# Changing a nanobody against a bacterial XRE family regulator

A lone tryptophan sits in a loop at the edge of this binding site, next to a helical stretch rich in lysines. The target is a bacterial transcriptional regulator of the XRE family, or possibly one domain of it, and the binder is a nanobody. All structures and outcomes here were predicted by modelling, and none was checked by experiment.

Target sequence: MITPAQIRAARGLLRWSQKDLSKKSGVSLRAVNRVESEECDPRMSTLKALEYTLEQAGVVFINEEHKVGVYLRSTGQLF

Starting nanobody: QVQLQESGGGLVQPGGSLRLSCAASGRTGSNNRMSWFRQAPGKEREFVAVATEEGGPAFYADSVQGRFTVSRDDAKNTVYLQMNSLKPEDTAVYYCAIFDLSSPSDDDDYWGQGTQVTVSA

Predicted complex (target, then binder):
């Protein structure tokens, strides 16, 4: 399950605003804001829409026992 | 450079069905989202549904979940919206939109002219 920090980092890698993420994912701007600010536990459907959108744009999420992070899948751009 | 044309709107009774189509002309790129939005009179434009990719998952606004189905046919550059169990609250102008995921700017966003859907008793 992706975290708010990973979502913020992914947007940074893509150079997307919260408004861009909202538009492209179909998640409302308010919901994006609340998820990223950690104000409450987001709905599972909200997280799935955000995760899939970011992944389709080229983000890879890492959630392993000793490694958590994000990178951008591209021949011209690596961590 | 990309022109979007919606079709399939019209007048239907509550409980009825309509199928909207939106054909894109020109190059849409290989990494995009095809989405439907709607705007009722006096209200802000709202998200309805998004087709992420052919064969991929779709996402829906809560108000249409379970009643609407979005799909896309990349060979025809067309996105569809199957609307079932229509309610008067679904009355709006429906717009298709294409968003390029490989660009960080809004310059590659394309919108259709809209098609009217009216659900009345």
């Amino acid at each position: 399950m992706i975290t708010p920090a990973q979502i913020r980092a992914a947007r940074g890698l893509l150079r997307w605003s919260q408004k861009d993420l909202s538009k492209k994912s179909g998640v409302s701007l308010r919901a994006v804001n609340r998820v990223e600010s950690e104000e409450c536990d987001p709905r599972m459907s909200t997280l799935k829409a955000l995760e899939y959108t970011l992944e389709q744009a080229g983000v890879v999420f890492i959630n392993e026992e000793h490694k958590v992070g994000v990178y951008l899948r591209s021949t011209g751009q690596l961590f | 450079q990309v022109q979007l044309q919606e079709s399939g709107g019209g007048l239907v009774q509550p409980g009825g069905s309509l199928r909207l189509s939106c054909a894109a002309s020109g190059r849409t790129g290989s990494n995009n989202r095809m989405s439907w939005f709607r705007q009722a009179p006096g209200k802000e434009r709202e998200f309805v549904a998004v087709a992420t990719e052919e064969g991929g998952p779709a996402f829906y606004a809560d108000s249409v979940q379970g009643r609407f189905t979005v799909s896309r046919d990349d060979a025809k550059n067309t996105v569809y919206l199957q609307m079932n169990s229509l309610k008067p609250e679904d009355t709006a102008v429906y717009y298709c939109a294409i968003f390029d995921l490989s660009s960080p700017s809004d310059d590659d966003d394309y919108w259709g002219q809209g098609t009217q859907v009216t659900v009345s008793a």

Residues are numbered sequentially along each chain, without an antibody numbering scheme. In the starting model, the nanobody's CDR3 loop lay against the target's Arg15, Trp16, Lys23 and Lys24, while CDR1 and CDR2 met the helix running from Lys48 to Gln56. Each round applied script-chosen changes to the incumbent, the best design so far, and was judged against it.

## Round 1: Arg33Glu + Glu53Tyr

The calculation disfavored Arg33Glu + Glu53Tyr. In CDR1, Arg33 had hydrogen-bonded to the target's Lys24 backbone, Thr53 and Gln56, and rested against Thr53. In CDR2, Glu53 had hydrogen-bonded to the target's Tyr52. The variant could not be placed reliably, so neither the charge reversal nor the new ring could be blamed alone.

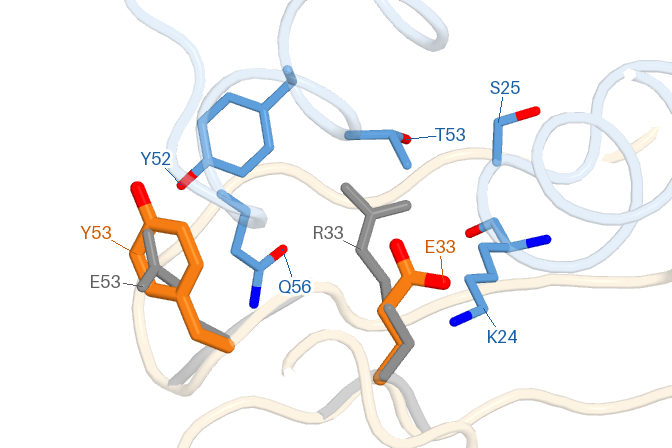
Arg33Glu + Glu53Tyr laid onto the earlier pose near the target's Lys24, Tyr52 and Gln56, with old side chains gray, new ones orange and target residues blue. Only one of the repeated predictions is pictured each time, with dashes for its possible hydrogen bonds; the description keeps to bonds found in a majority of the models.

## Round 2: Arg33Lys + Glu53Ser

Arg33Lys + Glu53Ser was disfavored as well. Lysine kept the positive charge but lacked arginine's branched array of hydrogen-bond donors, and serine had less reach than glutamate toward the target's Tyr52. With no dependable model of the complex, the cause remained open.

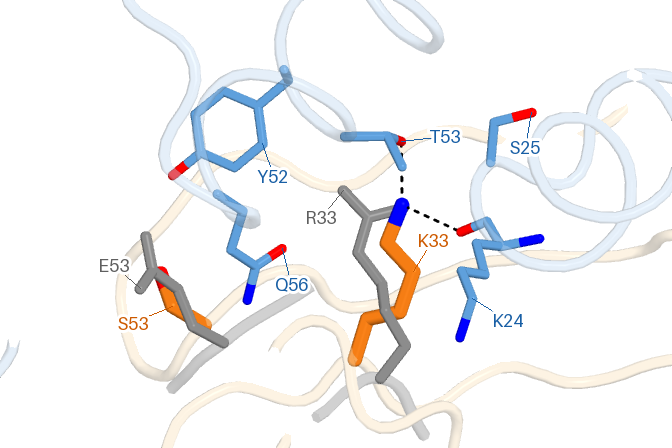
Arg33Lys + Glu53Ser with the target's Lys24, Tyr52, Thr53 and Gln56.

## Round 3: Ser103Glu

Ser103Glu, in CDR3, was disfavored by the calculation. Ser103 had used its backbone to hydrogen-bond to the target's Lys24, and the variant had no trustworthy binding geometry. Glutamate has the same backbone groups, so its larger, charged side chain may have disturbed the loop's shape.

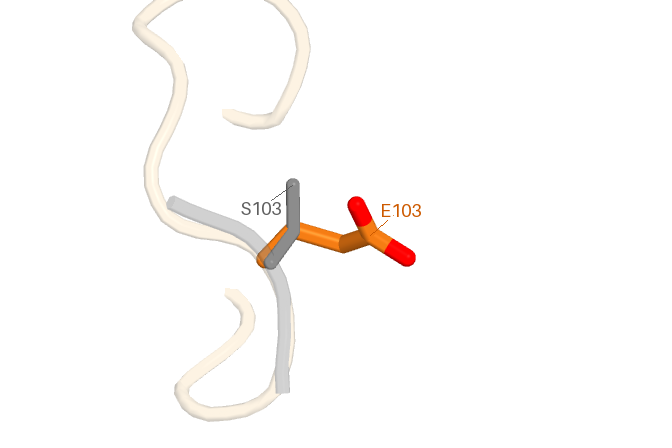
Ser103Glu, with no target residue close enough to draw.

## Round 4: Arg33Gln + Glu53Arg

The calculation went against Arg33Gln + Glu53Arg. Glutamine could in principle have replaced some of Arg33's hydrogen bonds, while arginine reversed the charge beside the target's Tyr52. The modelled complex was too uncertain to show what either did, and the starting design remained the incumbent.

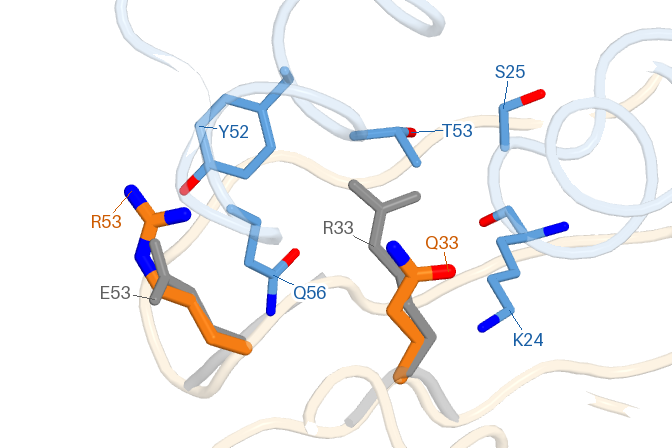
Arg33Gln + Glu53Arg laid onto the earlier pose beside the target's Lys24, Tyr52 and Gln56.

## Round 5: Ser102Asn + Ser105Gly

Ser102Asn + Ser105Gly was favored by the calculation and became the incumbent. Neither CDR3 serine had touched the target steadily, nor did Asn102. Gly105, however, made backbone hydrogen bonds to the target's Asp20 and Lys23, and neighboring Pro104 gained packing against the target's Trp16. Glycine permits backbone angles that other residues find costly, which may have let the loop settle closer, although a contribution from Asn102 could not be excluded.

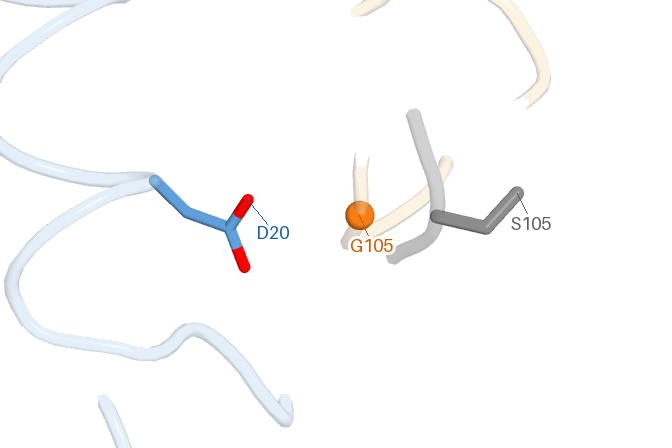
Ser105Gly beside the target's Asp20.

## Round 6: Leu101Ile

Leu101Ile was strongly disfavored. In CDR3, Leu101 had packed against the target's Trp16, Lys24, Gln56 and Ala57. Isoleucine added a backbone hydrogen bond to Lys24 but no longer reached Gln56. Nearby, the binder's Phe99 lost its packing on Lys24, and Pro104 left Trp16. The two side chains are equal in size, but isoleucine branches closer to the backbone, which probably shifted the surrounding loop.

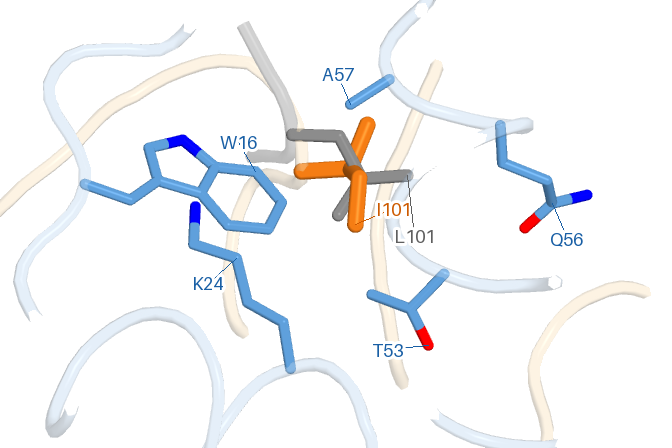
Leu101Ile among the target's Trp16, Lys24, Gln56 and Ala57.

## Round 7: Thr52Leu + Phe99Ile

The calculation disfavored Thr52Leu + Phe99Ile. In CDR2, Leu52 still lay against the target's Tyr52 but lacked Thr52's backbone hydrogen bond to Gln56. In CDR3, Ile99 packed on the target's Lys23 and Lys24, as phenylalanine had. Elsewhere, the binder's Glu53 lost its bond to Tyr52 and Leu101 lost touch with Trp16. These losses apparently outweighed the relief of an acid-to-acid approach between the binder's Asp106 and the target's Asp20.

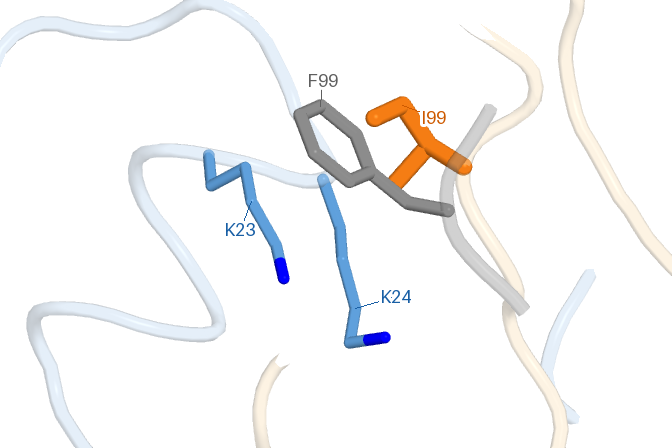
Phe99Ile against the target's Lys23 and Lys24.

## Round 8: Gly105Ser + Asp106Ser

Gly105Ser + Asp106Ser came out disfavored. Restoring serine at 105 removed the backbone bonds to the target's Asp20 and Lys23, and Pro104 again parted from Trp16. Asp106 had formed salt bridges with the target's Lys19 and Lys23, whereas Ser106 only grazed Lys23. The repulsion from Asp20 disappeared too, but that seemed a poor exchange for the lost attractions.

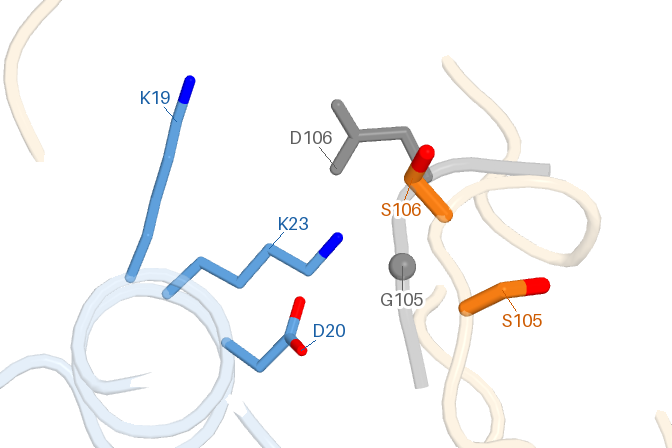
Gly105Ser + Asp106Ser near the target's Lys19, Asp20 and Lys23.

## Round 9: Arg33Ala + Glu53Lys

The calculation favored Arg33Ala + Glu53Lys, and both changes were carried forward. Ala33 gave up all of arginine's hydrogen bonds and merely brushed the target's Lys24. Lys53 lost glutamate's bond to the target's Tyr52 and made only faint contact with Tyr52 and Gln56. The contacts did not explain the gain. A small residue at 33 may have eased crowding, since the longer replacements had all fared worse, but each had a different partner at 53.

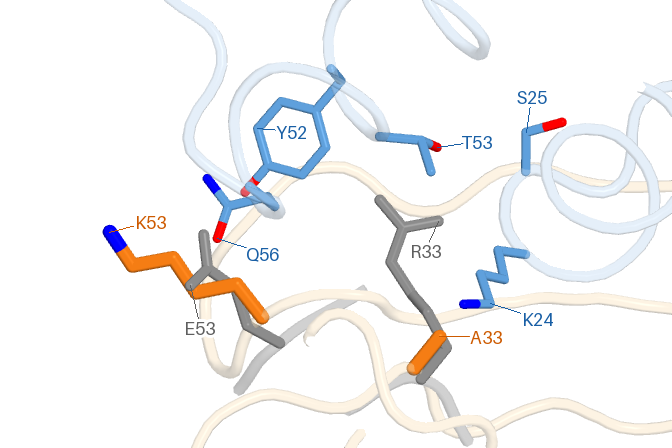
Arg33Ala + Glu53Lys with the target's Lys24, Tyr52, Thr53 and Gln56.

## Round 10: Phe99Trp + Pro104Lys

Phe99Trp + Pro104Lys was heavily disfavored, and no credible arrangement of the complex emerged. Phe99 had lain on the target's Lys23 and Lys24, and Pro104 on Arg15 and Trp16. Tryptophan added bulk, while lysine removed proline's backbone restraint and brought positive charge toward a basic surface. Either could have unsettled CDR3.

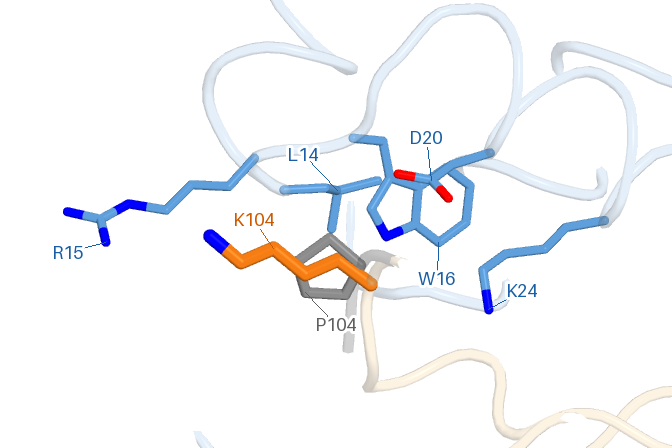
Pro104Lys near the target's Arg15, Trp16 and Lys24.

## Round 11: Lys53Tyr + Asp106Trp

The calculation disfavored Lys53Tyr + Asp106Trp by a wide margin. The binder's Lys53 had little contact to lose, but a neutral tryptophan could not replace Asp106's salt bridges to the target's Lys19 and Lys23. That made position 106 the likelier culprit, though the variant's placement was too doubtful to confirm it.

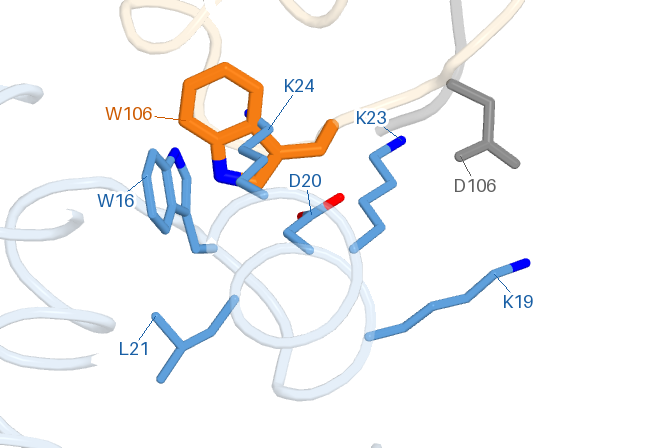
Asp106Trp laid onto the earlier pose near the target's Lys19, Asp20 and Lys23.

## Round 12: Gly105Asp + Asp106Lys

Gly105Asp + Asp106Lys was sharply disfavored. No reliable complex was predicted, but in the incumbent's geometry both charges would have been mismatched. Asp105 would have replaced the flexible glycine beside the target's Asp20, and Lys106 would have faced the target's Lys19 and Lys23, where aspartate had formed salt bridges.

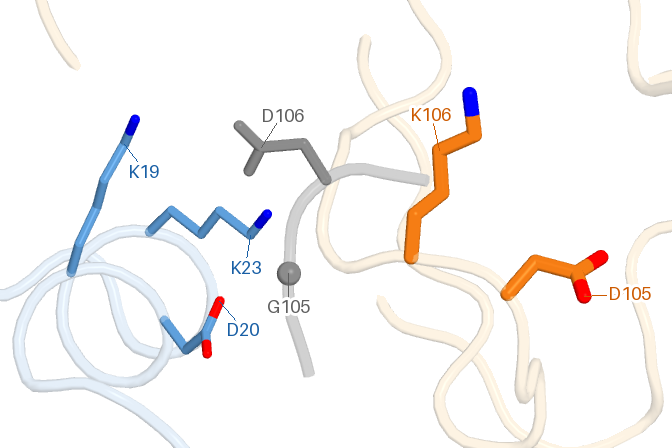
Gly105Asp + Asp106Lys laid onto the earlier pose by the target's Lys19, Asp20 and Lys23.

## Round 13: Pro104Ile + Asp109Tyr

The calculation came down hard against Pro104Ile + Asp109Tyr. Isoleucine offered a nonpolar surface to the target's Arg15 and Trp16, but without proline's rigidity. Tyrosine removed the charge behind a further CDR3 salt bridge, from Asp109 to the target's Lys23. The variant's position on the target was unresolved, so both explanations stayed tentative.

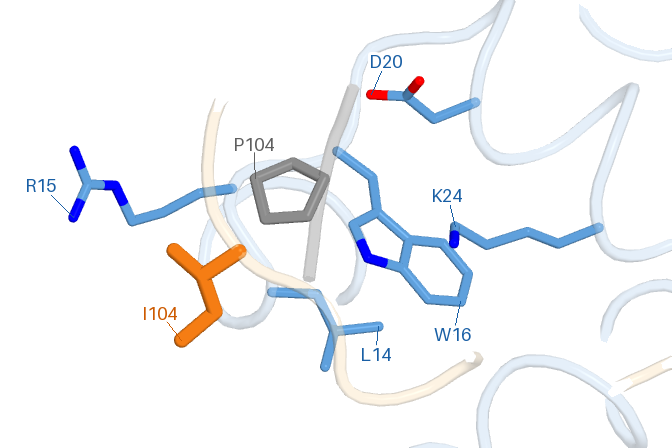
Pro104Ile near the target's Arg15 and Trp16.

## Round 14: Asp100Glu

Asp100Glu was neither favored nor disfavored, and the incumbent was kept. This CDR3 residue hydrogen-bonded to the target's Lys24 through its backbone both before and after. Lengthening the side chain while keeping its charge appeared to matter little.

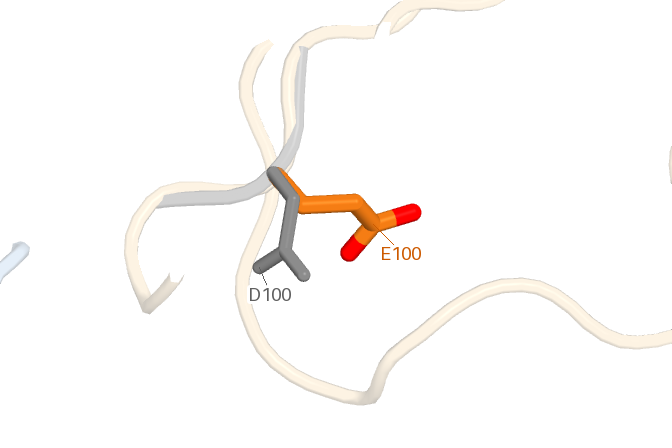
Asp100Glu, with no target residue near enough to be shown.

## Round 15: Phe59Leu + Asp106Phe

Phe59Leu + Asp106Phe was strongly disfavored by the calculation. In CDR2, Phe59 had spread its ring across the target's Lys48, Ala49 and Tyr52, a surface that leucine would probably cover less well. Phe106 again removed the acid that paired with the target's Lys19 and Lys23. No convincing binding mode remained, and the two effects could not be separated.

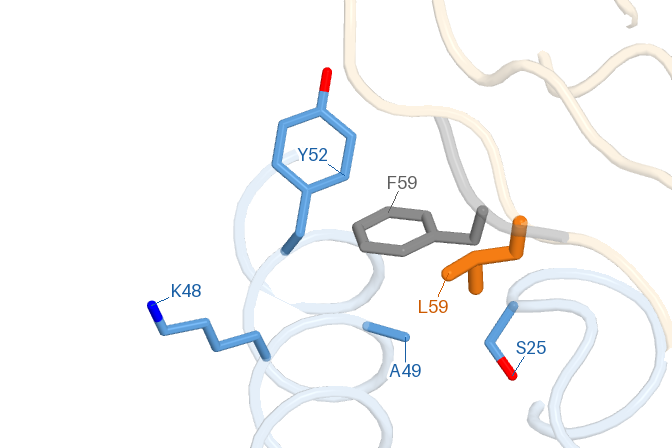
Phe59Leu beside the target's Lys48, Ala49 and Tyr52.

## Round 16: Asp108Asn

The calculation favored Asp108Asn, making it the incumbent. Neither aspartate nor asparagine at this CDR3 position touched the target consistently, so direct contacts offered no explanation. Removing a charge between the binder's Asp107 and Asp109 may have reduced repulsion within the loop while sparing the acids that formed salt bridges.

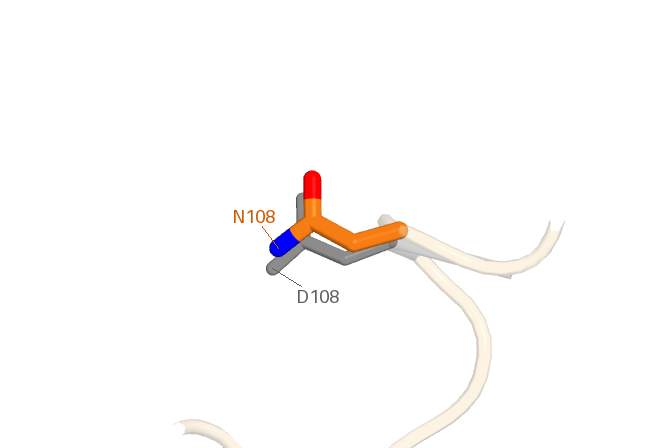
Asp108Asn, with no target residue within drawing range.

## Round 17: Phe99Trp + Pro104Tyr

Phe99Trp + Pro104Tyr was disfavored by a large margin. Trp99 kept the packing on the target's Lys23 and Lys24 and added a hydrogen bond to the Lys23 backbone. Tyr104 kept the packing on Arg15 and Trp16 and hydrogen-bonded to Arg15. The binder's Asn31, Asn32 and Thr52 also gained bonds to the target's Gln56. These richer contacts did not account for the result; strain from the larger rings or the loss of proline's rigidity may have cost more than they supplied.

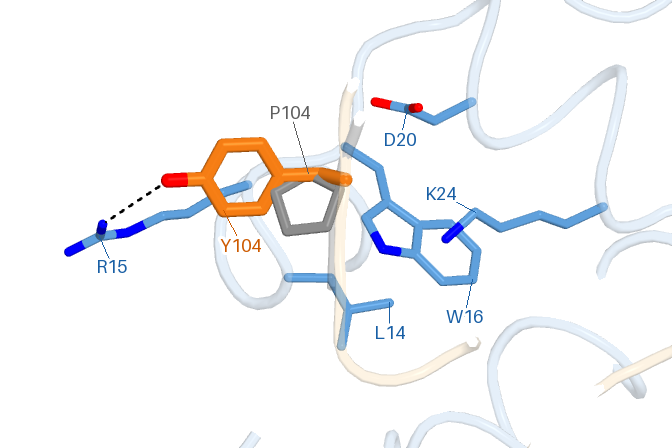
Pro104Tyr next to the target's Arg15 and Trp16.

## Round 18: Phe59Tyr + Asp109Ser

The calculation disfavored Phe59Tyr + Asp109Ser. Tyr59 kept phenylalanine's contact with the target's Ala49 but traded Lys48 and Tyr52 for Gly26 and Val27, perhaps to accommodate its hydroxyl. Ser109 scarcely reached the target's Lys23, where aspartate had made a salt bridge. Either difference could have weakened the predicted binding.

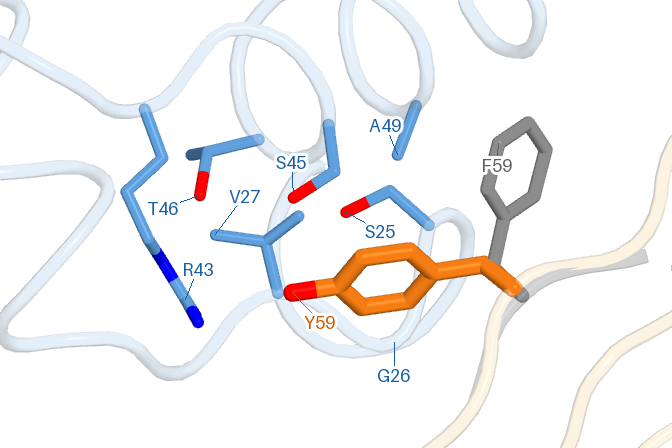
Phe59Tyr among the target's Gly26, Val27 and Ala49.

## The resulting design

The best design overall came from round 16 and carried Arg33Ala + Glu53Lys + Ser102Asn + Ser105Gly + Asp108Asn. The calculation strongly favored it over the start, and its interface was predicted with confidence.

Final nanobody: QVQLQESGGGLVQPGGSLRLSCAASGRTGSNNAMSWFRQAPGKEREFVAVATKEGGPAFYADSVQGRFTVSRDDAKNTVYLQMNSLKPEDTAVYYCAIFDLNSPGDDNDYWGQGTQVTVSA

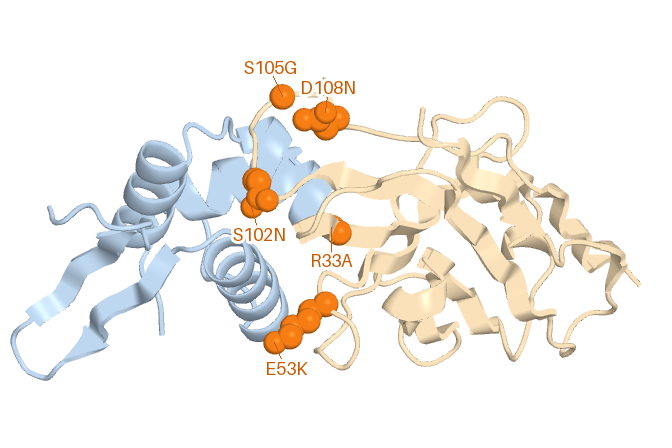
The whole final complex, with the target pale blue, the binder pale orange and side chains that differ from the start as orange spheres.

## What this target wants from a binder

The predictions favored a CDR3 closely fitted to the target's Trp16 and nearby lysines. On the binder, that meant leucine at 101 against Trp16 and Lys24, phenylalanine at 99 across Lys23 and Lys24, and proline at 104 against Arg15 and Trp16. Glycine at 105 bonded through its backbone to Asp20 and Lys23, as positions 100 and 103 did to Lys24. Acids suited 106, facing Lys19 and Lys23, and 109, facing Lys23, while neutral asparagine was preferred at 108.

Outside CDR3, the favored design laid Thr52, Pro57 and Phe59 against the target's Tyr52 and paired a small Ala33 with Lys53. The binder's Asn31 bonded to the target's Gln56 backbone, and in the framework Phe47 rested on Gly26 and Asp62 paired with Arg43, though these three were never varied.

The predictions argued against isoleucine at 101 and glutamate at 103. They also disfavored every variant that replaced Phe59, Phe99, Pro104, Gly105, Asp106 or Asp109, although that evidence came from paired changes. Extra hydrogen bonds alone were a poor guide to what the calculation preferred.